Minibinder variants against transthyretin

The target is transthyretin from Percomorphaceae.

Target sequence: MSAYRLQQLKGHILPENKITAMTGSPSPLTTHVLNTAMGVPGSNLALSLYRQDPCTNAWSLITTGSTNDDGRCPALITRQMFISGVYKIRFETAQYWESMGETCFYPYVEIVFTIDDPWPKVPYPSAPEPFLL

Starting binder sequence: LPRLRFTVRAPPDATARARLDGEVEVVRSDPGRWQFEAPRRAASGRELTLEVEVSAGGQSFRITLRIRQ

Predicted structure:
């Protein structure tokens, strides 16, 4: 079995419980997919997250994964990596429907969104400059 | 106030619609490409929930993105 296949099996074997049991930072970006045609979770749907490089305008891959049995990807990116910028998430919907034995009518869905500086700056504890009247 | 803008791309014979806390404006709609805007403050505080429905040919998804700021 290739190292790539071992990584896929390891991803299925490593329980999310250990990561989600940590009480650290919540994931800043999560997704949930419902197959509304059948009324079931959109499970095992492959997806990829990208950020646009502000210098080259090229899409840089951040993460790849698939939805779990509940149709969820609960941790797509860390807060440290989730800086302001333009992001794209691509869902491989053709692979999903083909895995169910159906011809796909649309091969992908992409959602492009912009994250500005959404948090107001917290006043820092450094000494403020005194005002001179 | 800045508006939250997002774009959905899908093949040209699909349909798409979106919700963000119940208020979304379609700014531009071309085959296979939809541009949506919403007021940033229409979102519930520090968490934004974007819901996109895409359908074509009897196949459909509801995709939810949760963005925590």

All structures and binding outcomes described here are computed rather than measured.

(1) The first mutant carries L4->F in binder strand 1, where leucine only grazes target T114. The replacement is expected to improve binding, and the mutant becomes the incumbent, the design on which further replacements are made. F4 rests against target F113, while binder Q69 loses contact with target W119. The larger aromatic side chain probably covers hydrophobic surface that leucine cannot reach.

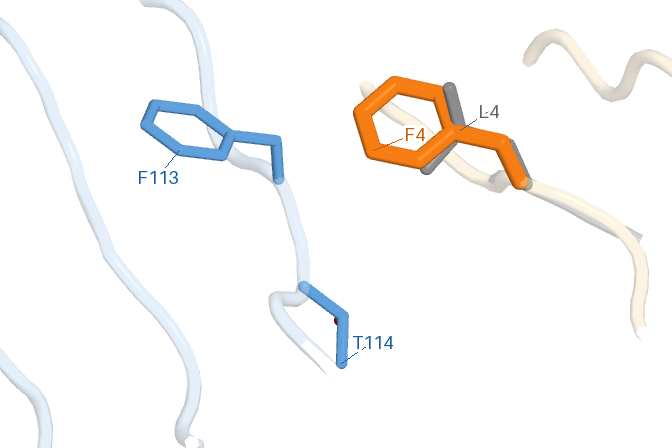
Binder L4->F beside target F113 and T114, with the old side chain in gray, the new one in orange and target residues in blue. Each close-up shows one of several predicted models, with close polar atoms joined by dashes; the discussion ignores those that don't recur across predictions.

(2) S60->A alters a strand 6 serine that hydrogen-bonds to target T36 and the backbone of target A37. The mutant is predicted to preserve affinity, and the incumbent stays. Alanine keeps the main-chain bonds to T36 and lies against both target residues, suggesting that the serine hydroxyl is dispensable.

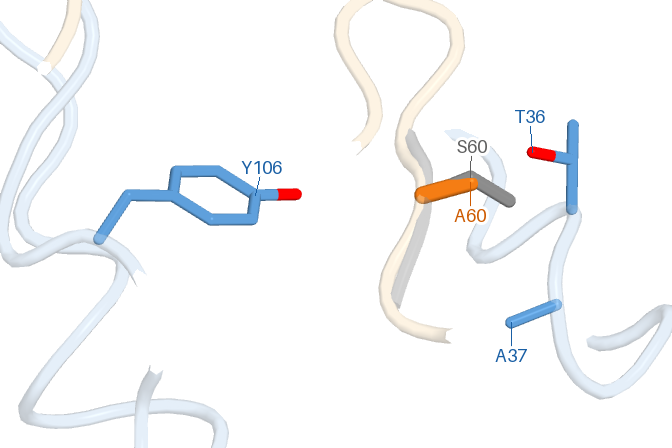
Binder S60->A with target T36, A37 and Y106.

(3) I63->M and I67->L are made together in strand 6. Binder I63 contacts target V33, F91 and V109, and binder I67 contacts target F82 and F113. Modelled in the complex, the mutant seems no different as a binder and is not kept. M63 has the same partners as before, while L67 meets target L29, F82, I115 and W119. Both sites appear to accept another hydrophobic side chain of similar size.

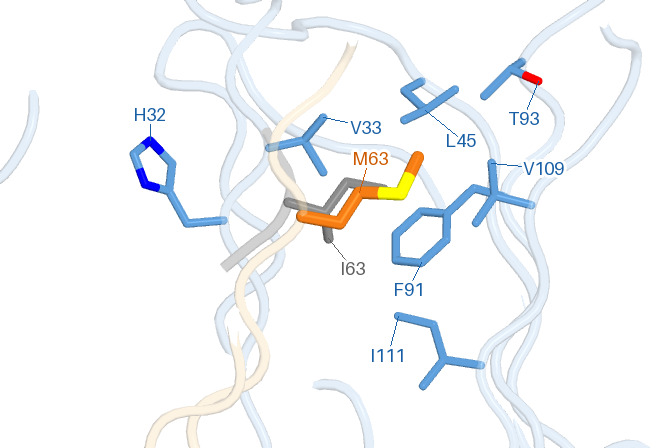
Binder I63->M among target residues including V33, F91 and V109.

(4) I67->L is now made alone, replacing the isoleucine that lies against target F82 and F113. One would expect this mutant to bind about as tightly as the incumbent, which stays. Leucine keeps both partners and adds target L29 and W119, and binder L48, R68 and Q69 also gain contacts. These additions bring no evident advantage, perhaps because isoleucine already covers the patch adequately.

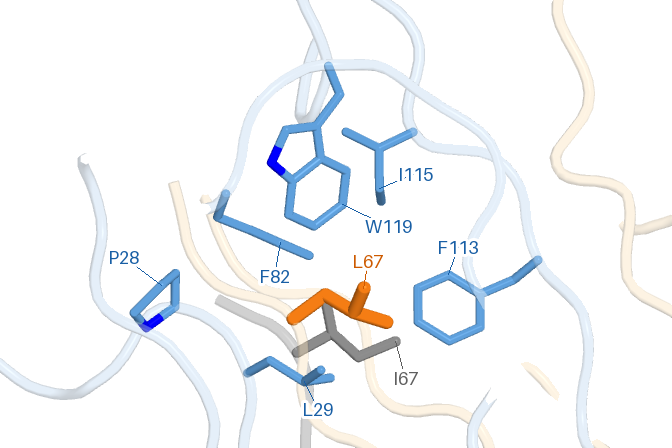
Binder I67->L among target residues including L29, F82, F113 and W119.

(5) P2->V changes a loop residue with no lasting target contact, and L65->A changes a strand 6 leucine seated against target T31, I89, I111 and F113. The pair is expected to weaken binding and is discarded. V2 makes no steady contact, and A65 only brushes target T30 and T31. Lost hydrophobic packing at binder position 65 is the likeliest cause, although neither replacement is tested alone.

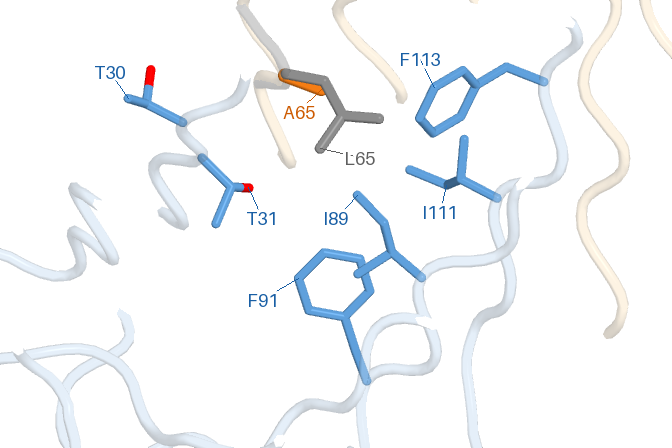
Binder L65->A among target residues including T31, I89, I111 and F113.

(6) L50->I is combined with Q69->H. Binder L50, in strand 5, skims target I111, while the terminal Q69 contacts target I115 and hydrogen-bonds to the backbone of target D116. The prediction classes this mutant as affinity-preserving, and it is not carried forward. I50 has no steady contact. H69 lies against target P120 and bonds through its backbone to target R79, so the binder's terminus may simply exchange comparable contacts.

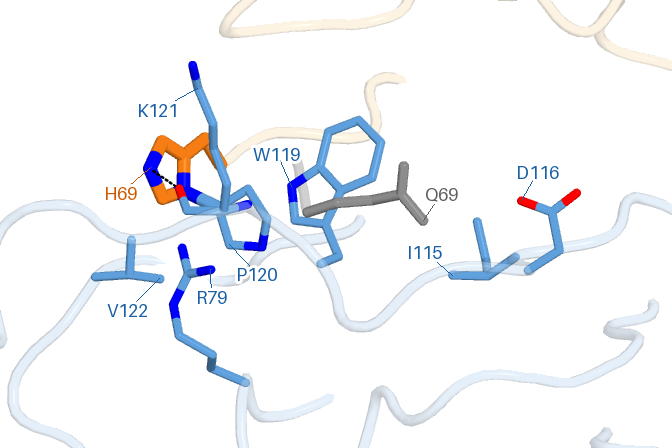
Binder Q69->H near target residues including R79, I115, D116 and P120.

(7) F61->L replaces a strand 6 ring surrounded by target V33, N35, T93, Y96 and W97. In the model, the mutant seems to bind much like the incumbent, which is retained. Leucine keeps these partners and adds packing and a main-chain hydrogen bond with target Y106. Binder E53 and V54 gain hydrogen bonds to target T36 and Y106, respectively, while binder S60 loses its bond to target A37. The pocket apparently does not require an aromatic ring.

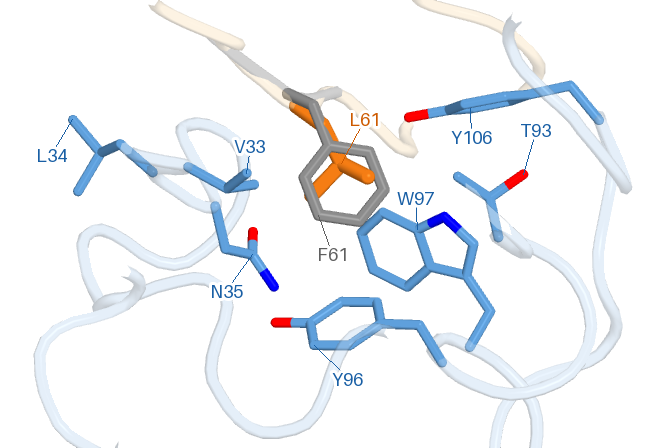
Binder F61->L among target residues including V33, Y96, W97 and Y106.

(8) S60->P replaces the binder serine that hydrogen-bonds to target T36 and A37. One would expect about the same binding strength, and the incumbent is unchanged. Proline has neither a hydroxyl nor an amide hydrogen, yet it retains a backbone bond to T36 and sits against both residues. Binder I63 also reaches target I111. The added packing may offset the lost hydrogen bonds.

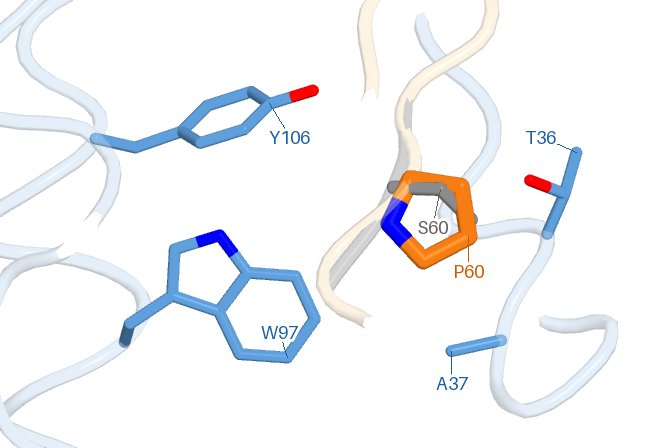
Binder S60->P with target T36, A37, W97 and Y106.

(9) L20->S alters a binder loop residue that has no persistent contact with the target. The replacement is expected to improve binding, and the mutant becomes the incumbent, now carrying F4 and S20. Serine makes no steady target contact either, so the contacts do not explain the result. An effect on the binder's own loop or exposed surface is possible.

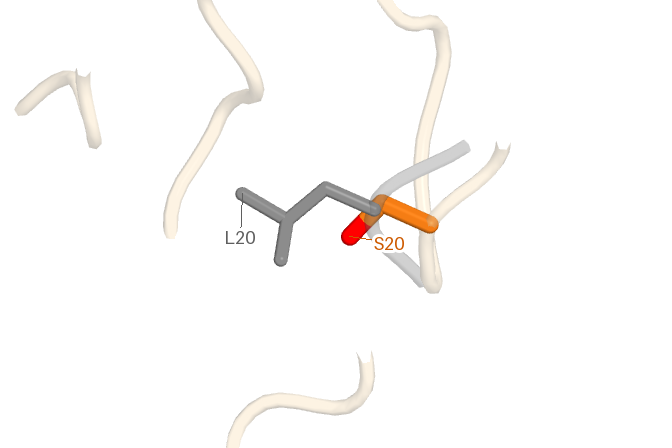
Binder L20->S, with no target residue near enough to be drawn.

(10) R40->S replaces a loop arginine in marginal contact with target P118. The mutant is computed to be affinity-preserving and is set aside. Serine has no lasting target contact, and binder R66 now lies near the like-charged target R72. The arginine at position 40 probably contributes little to the interface.

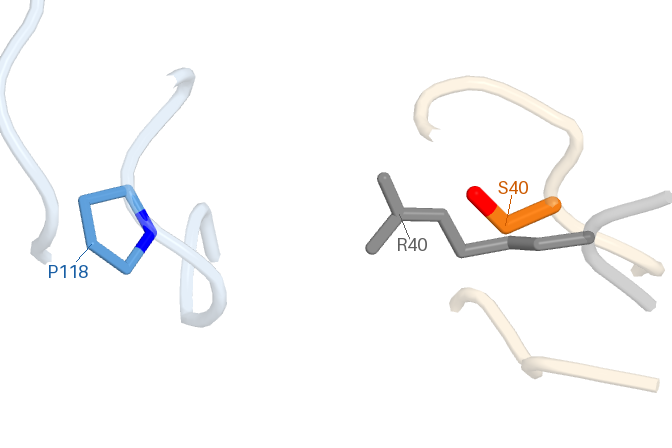
Binder R40->S near target P118.

(11) R68->E and Q69->L change the binder's last two residues. R68 lies against target P26 and P28 and pairs with the P28 backbone, while Q69 now only grazes target R79, I115, D116 and P118. The modelled mutant seems neither a stronger nor a weaker binder, and the incumbent stays. E68 keeps the P28 contacts and forms a salt bridge with target R79, and L69 remains marginal. A charge pair at the interface edge may barely repay the cost of displacing water.

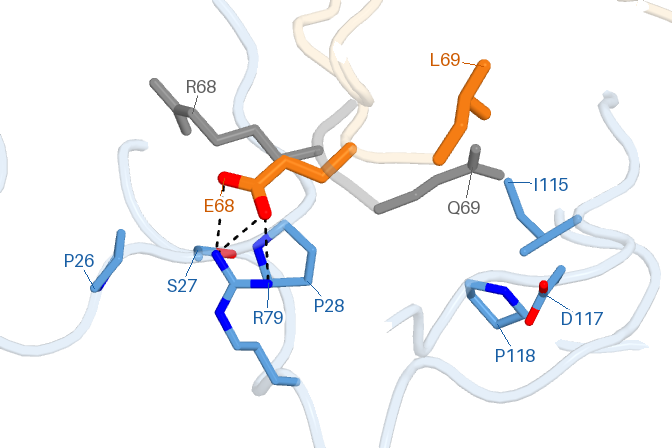
Binder R68->E and Q69->L near target residues including P28, R79, I115 and P118.

(12) V52->M replaces a strand 5 valine that rests on target I111. One would expect the mutant to bind about as tightly as the incumbent, and it is not adopted. Methionine contacts the same target residue, so its extra length seems to find nothing further to cover.

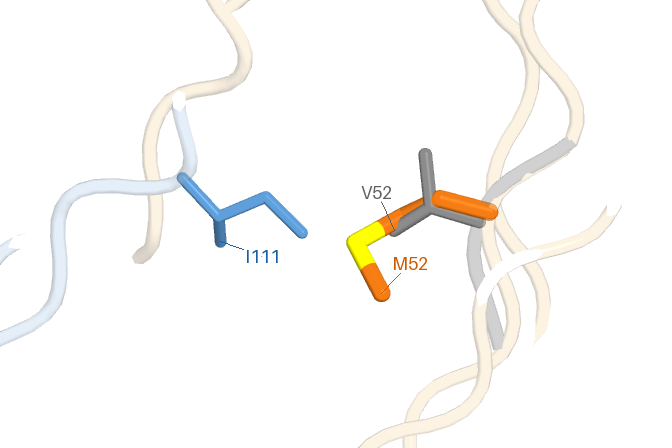
Binder V52->M beside target I111.

(13) R5->L alters a strand 1 arginine that lightly touches target F113 and T114. The replacement is expected to leave binding as it is, and the incumbent stays. Leucine is just as peripheral. Added hydrophobicity probably achieves little where the side chain scarcely meets the target.

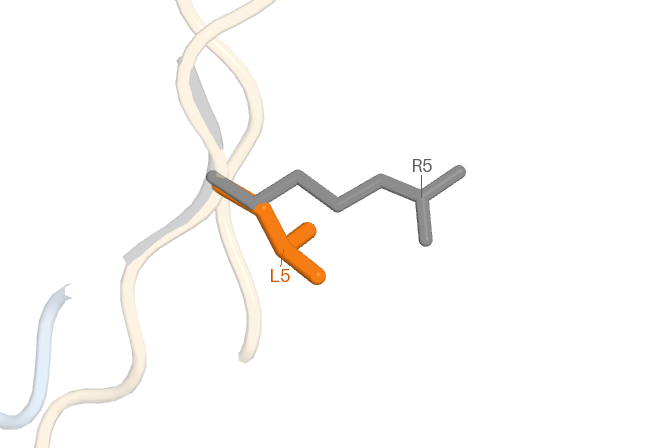
Binder R5->L, with no target residue close enough to be shown.

(14) P11->D is paired with S60->L. The binder's loop proline lies against target Y106 and P107, and its serine hydrogen-bonds to target T36 and A37. The mutant is predicted to be affinity-preserving and is not kept. D11 retains only the Y106 contact, while L60 keeps the main-chain bonds to T36 and rests against it. As with alanine and proline, backbone pairing seems to matter more than the side chain at binder position 60.

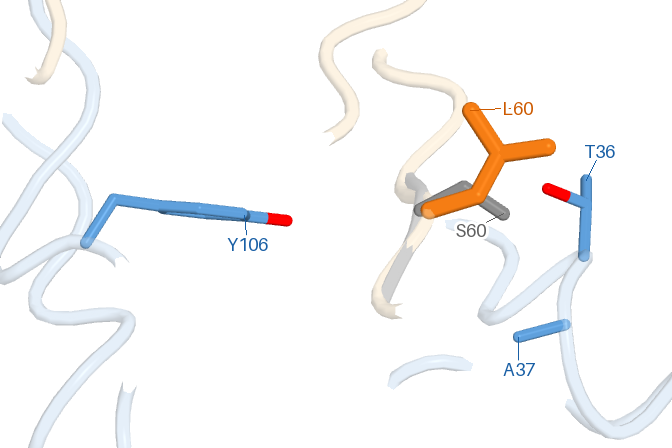
Binder S60->L with target T36, A37 and Y106.

(15) P11->S is combined with F61->L. Binder P11 contacts target Y106 and P107, and binder F61 sits among target V33, N35, T93, Y96 and W97. Modelled in the complex, the mutant seems a stronger binder and becomes the incumbent. S11 stays against target Y106 and hydrogen-bonds to the backbone of target F105. L61 keeps the pocket contacts, and the backbones of binder L61 and V54 bond to target Y106. Binder R9 loses its salt bridge to target E110, and binder S60 its bond to target A37. Since F61->L alone makes little difference in mutant 7, the new serine bond may help, by itself or together with leucine, but no mutant isolates P11->S.

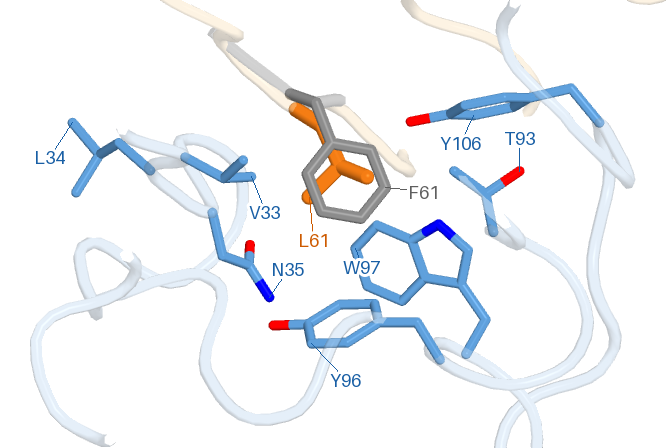
Binder F61->L among target residues including N35, T93, W97 and Y106.

(16) T7->I replaces a strand 1 threonine whose backbone pairs with target V112. One would expect binding about as tight as the incumbent's, and the mutant is not retained. The pairing persists, binder R9 regains its salt bridge to target E110, and binder L65 regains contact with target F113. Position 7 appears to act through its main chain, which either residue supplies.

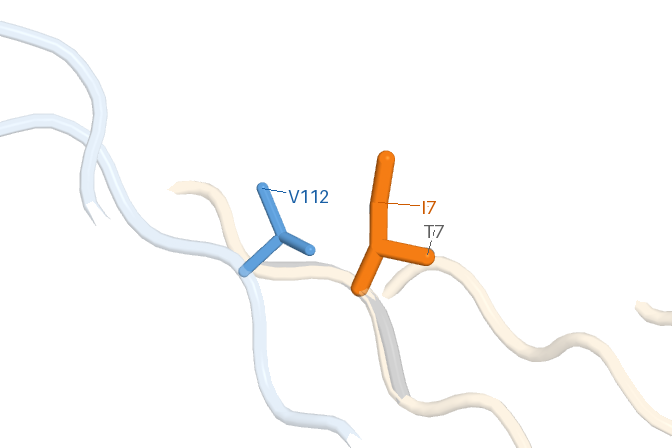
Binder T7->I beside target V112.

The best design overall is mutant 15, which carries L4->F, P11->S, L20->S and F61->L. It is predicted to be a far better binder than the starting design, and its interface is modelled with confidence.

Final binder sequence: LPRFRFTVRASPDATARARSDGEVEVVRSDPGRWQFEAPRRAASGRELTLEVEVSAGGQSLRITLRIRQ

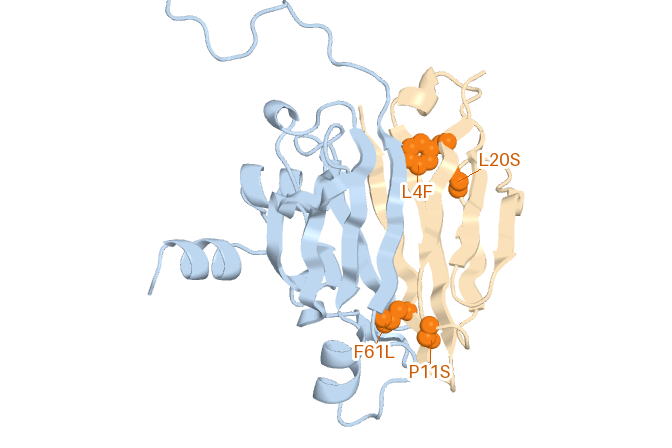
The final complex, with the target in pale blue, the binder in pale orange and the side chains that differ from the start as orange spheres.

The predictions favor a binder that pairs its backbone with two target strands. Binder T7 and R9 bond to target V112 and E110, while binder positions 60, 62, 64, 66 and 68 bond to target T36, L34, H32, T30 and P28. Where tested, at binder positions 7, 60 and 68, these residues tolerate quite different side chains.

Between those strands, the predictions favor hydrophobic side chains at binder positions 61, 63, 65 and 67, covering a surface that includes target V33, F82, I89, F91, W97 and I111. Leucine or phenylalanine serves at 61, isoleucine or methionine at 63, leucine at 65, and isoleucine or leucine at 67. Binder F6, V52 and V54 extend this packing, and phenylalanine is preferred to leucine at position 4, against target F113. At the target loop around F105 and Y106, the best model has hydrogen-bonding side chains from binder Q59 and S11, the latter favored in combination with L61. Serine is also favored at binder position 20, away from the interface.

The main change to avoid appears to be shrinking binder L65, though that evidence comes from a double mutant. Extra salt bridges, a longer side chain at position 52 and rearranged contacts at the binder's C-terminus bring no predicted gain.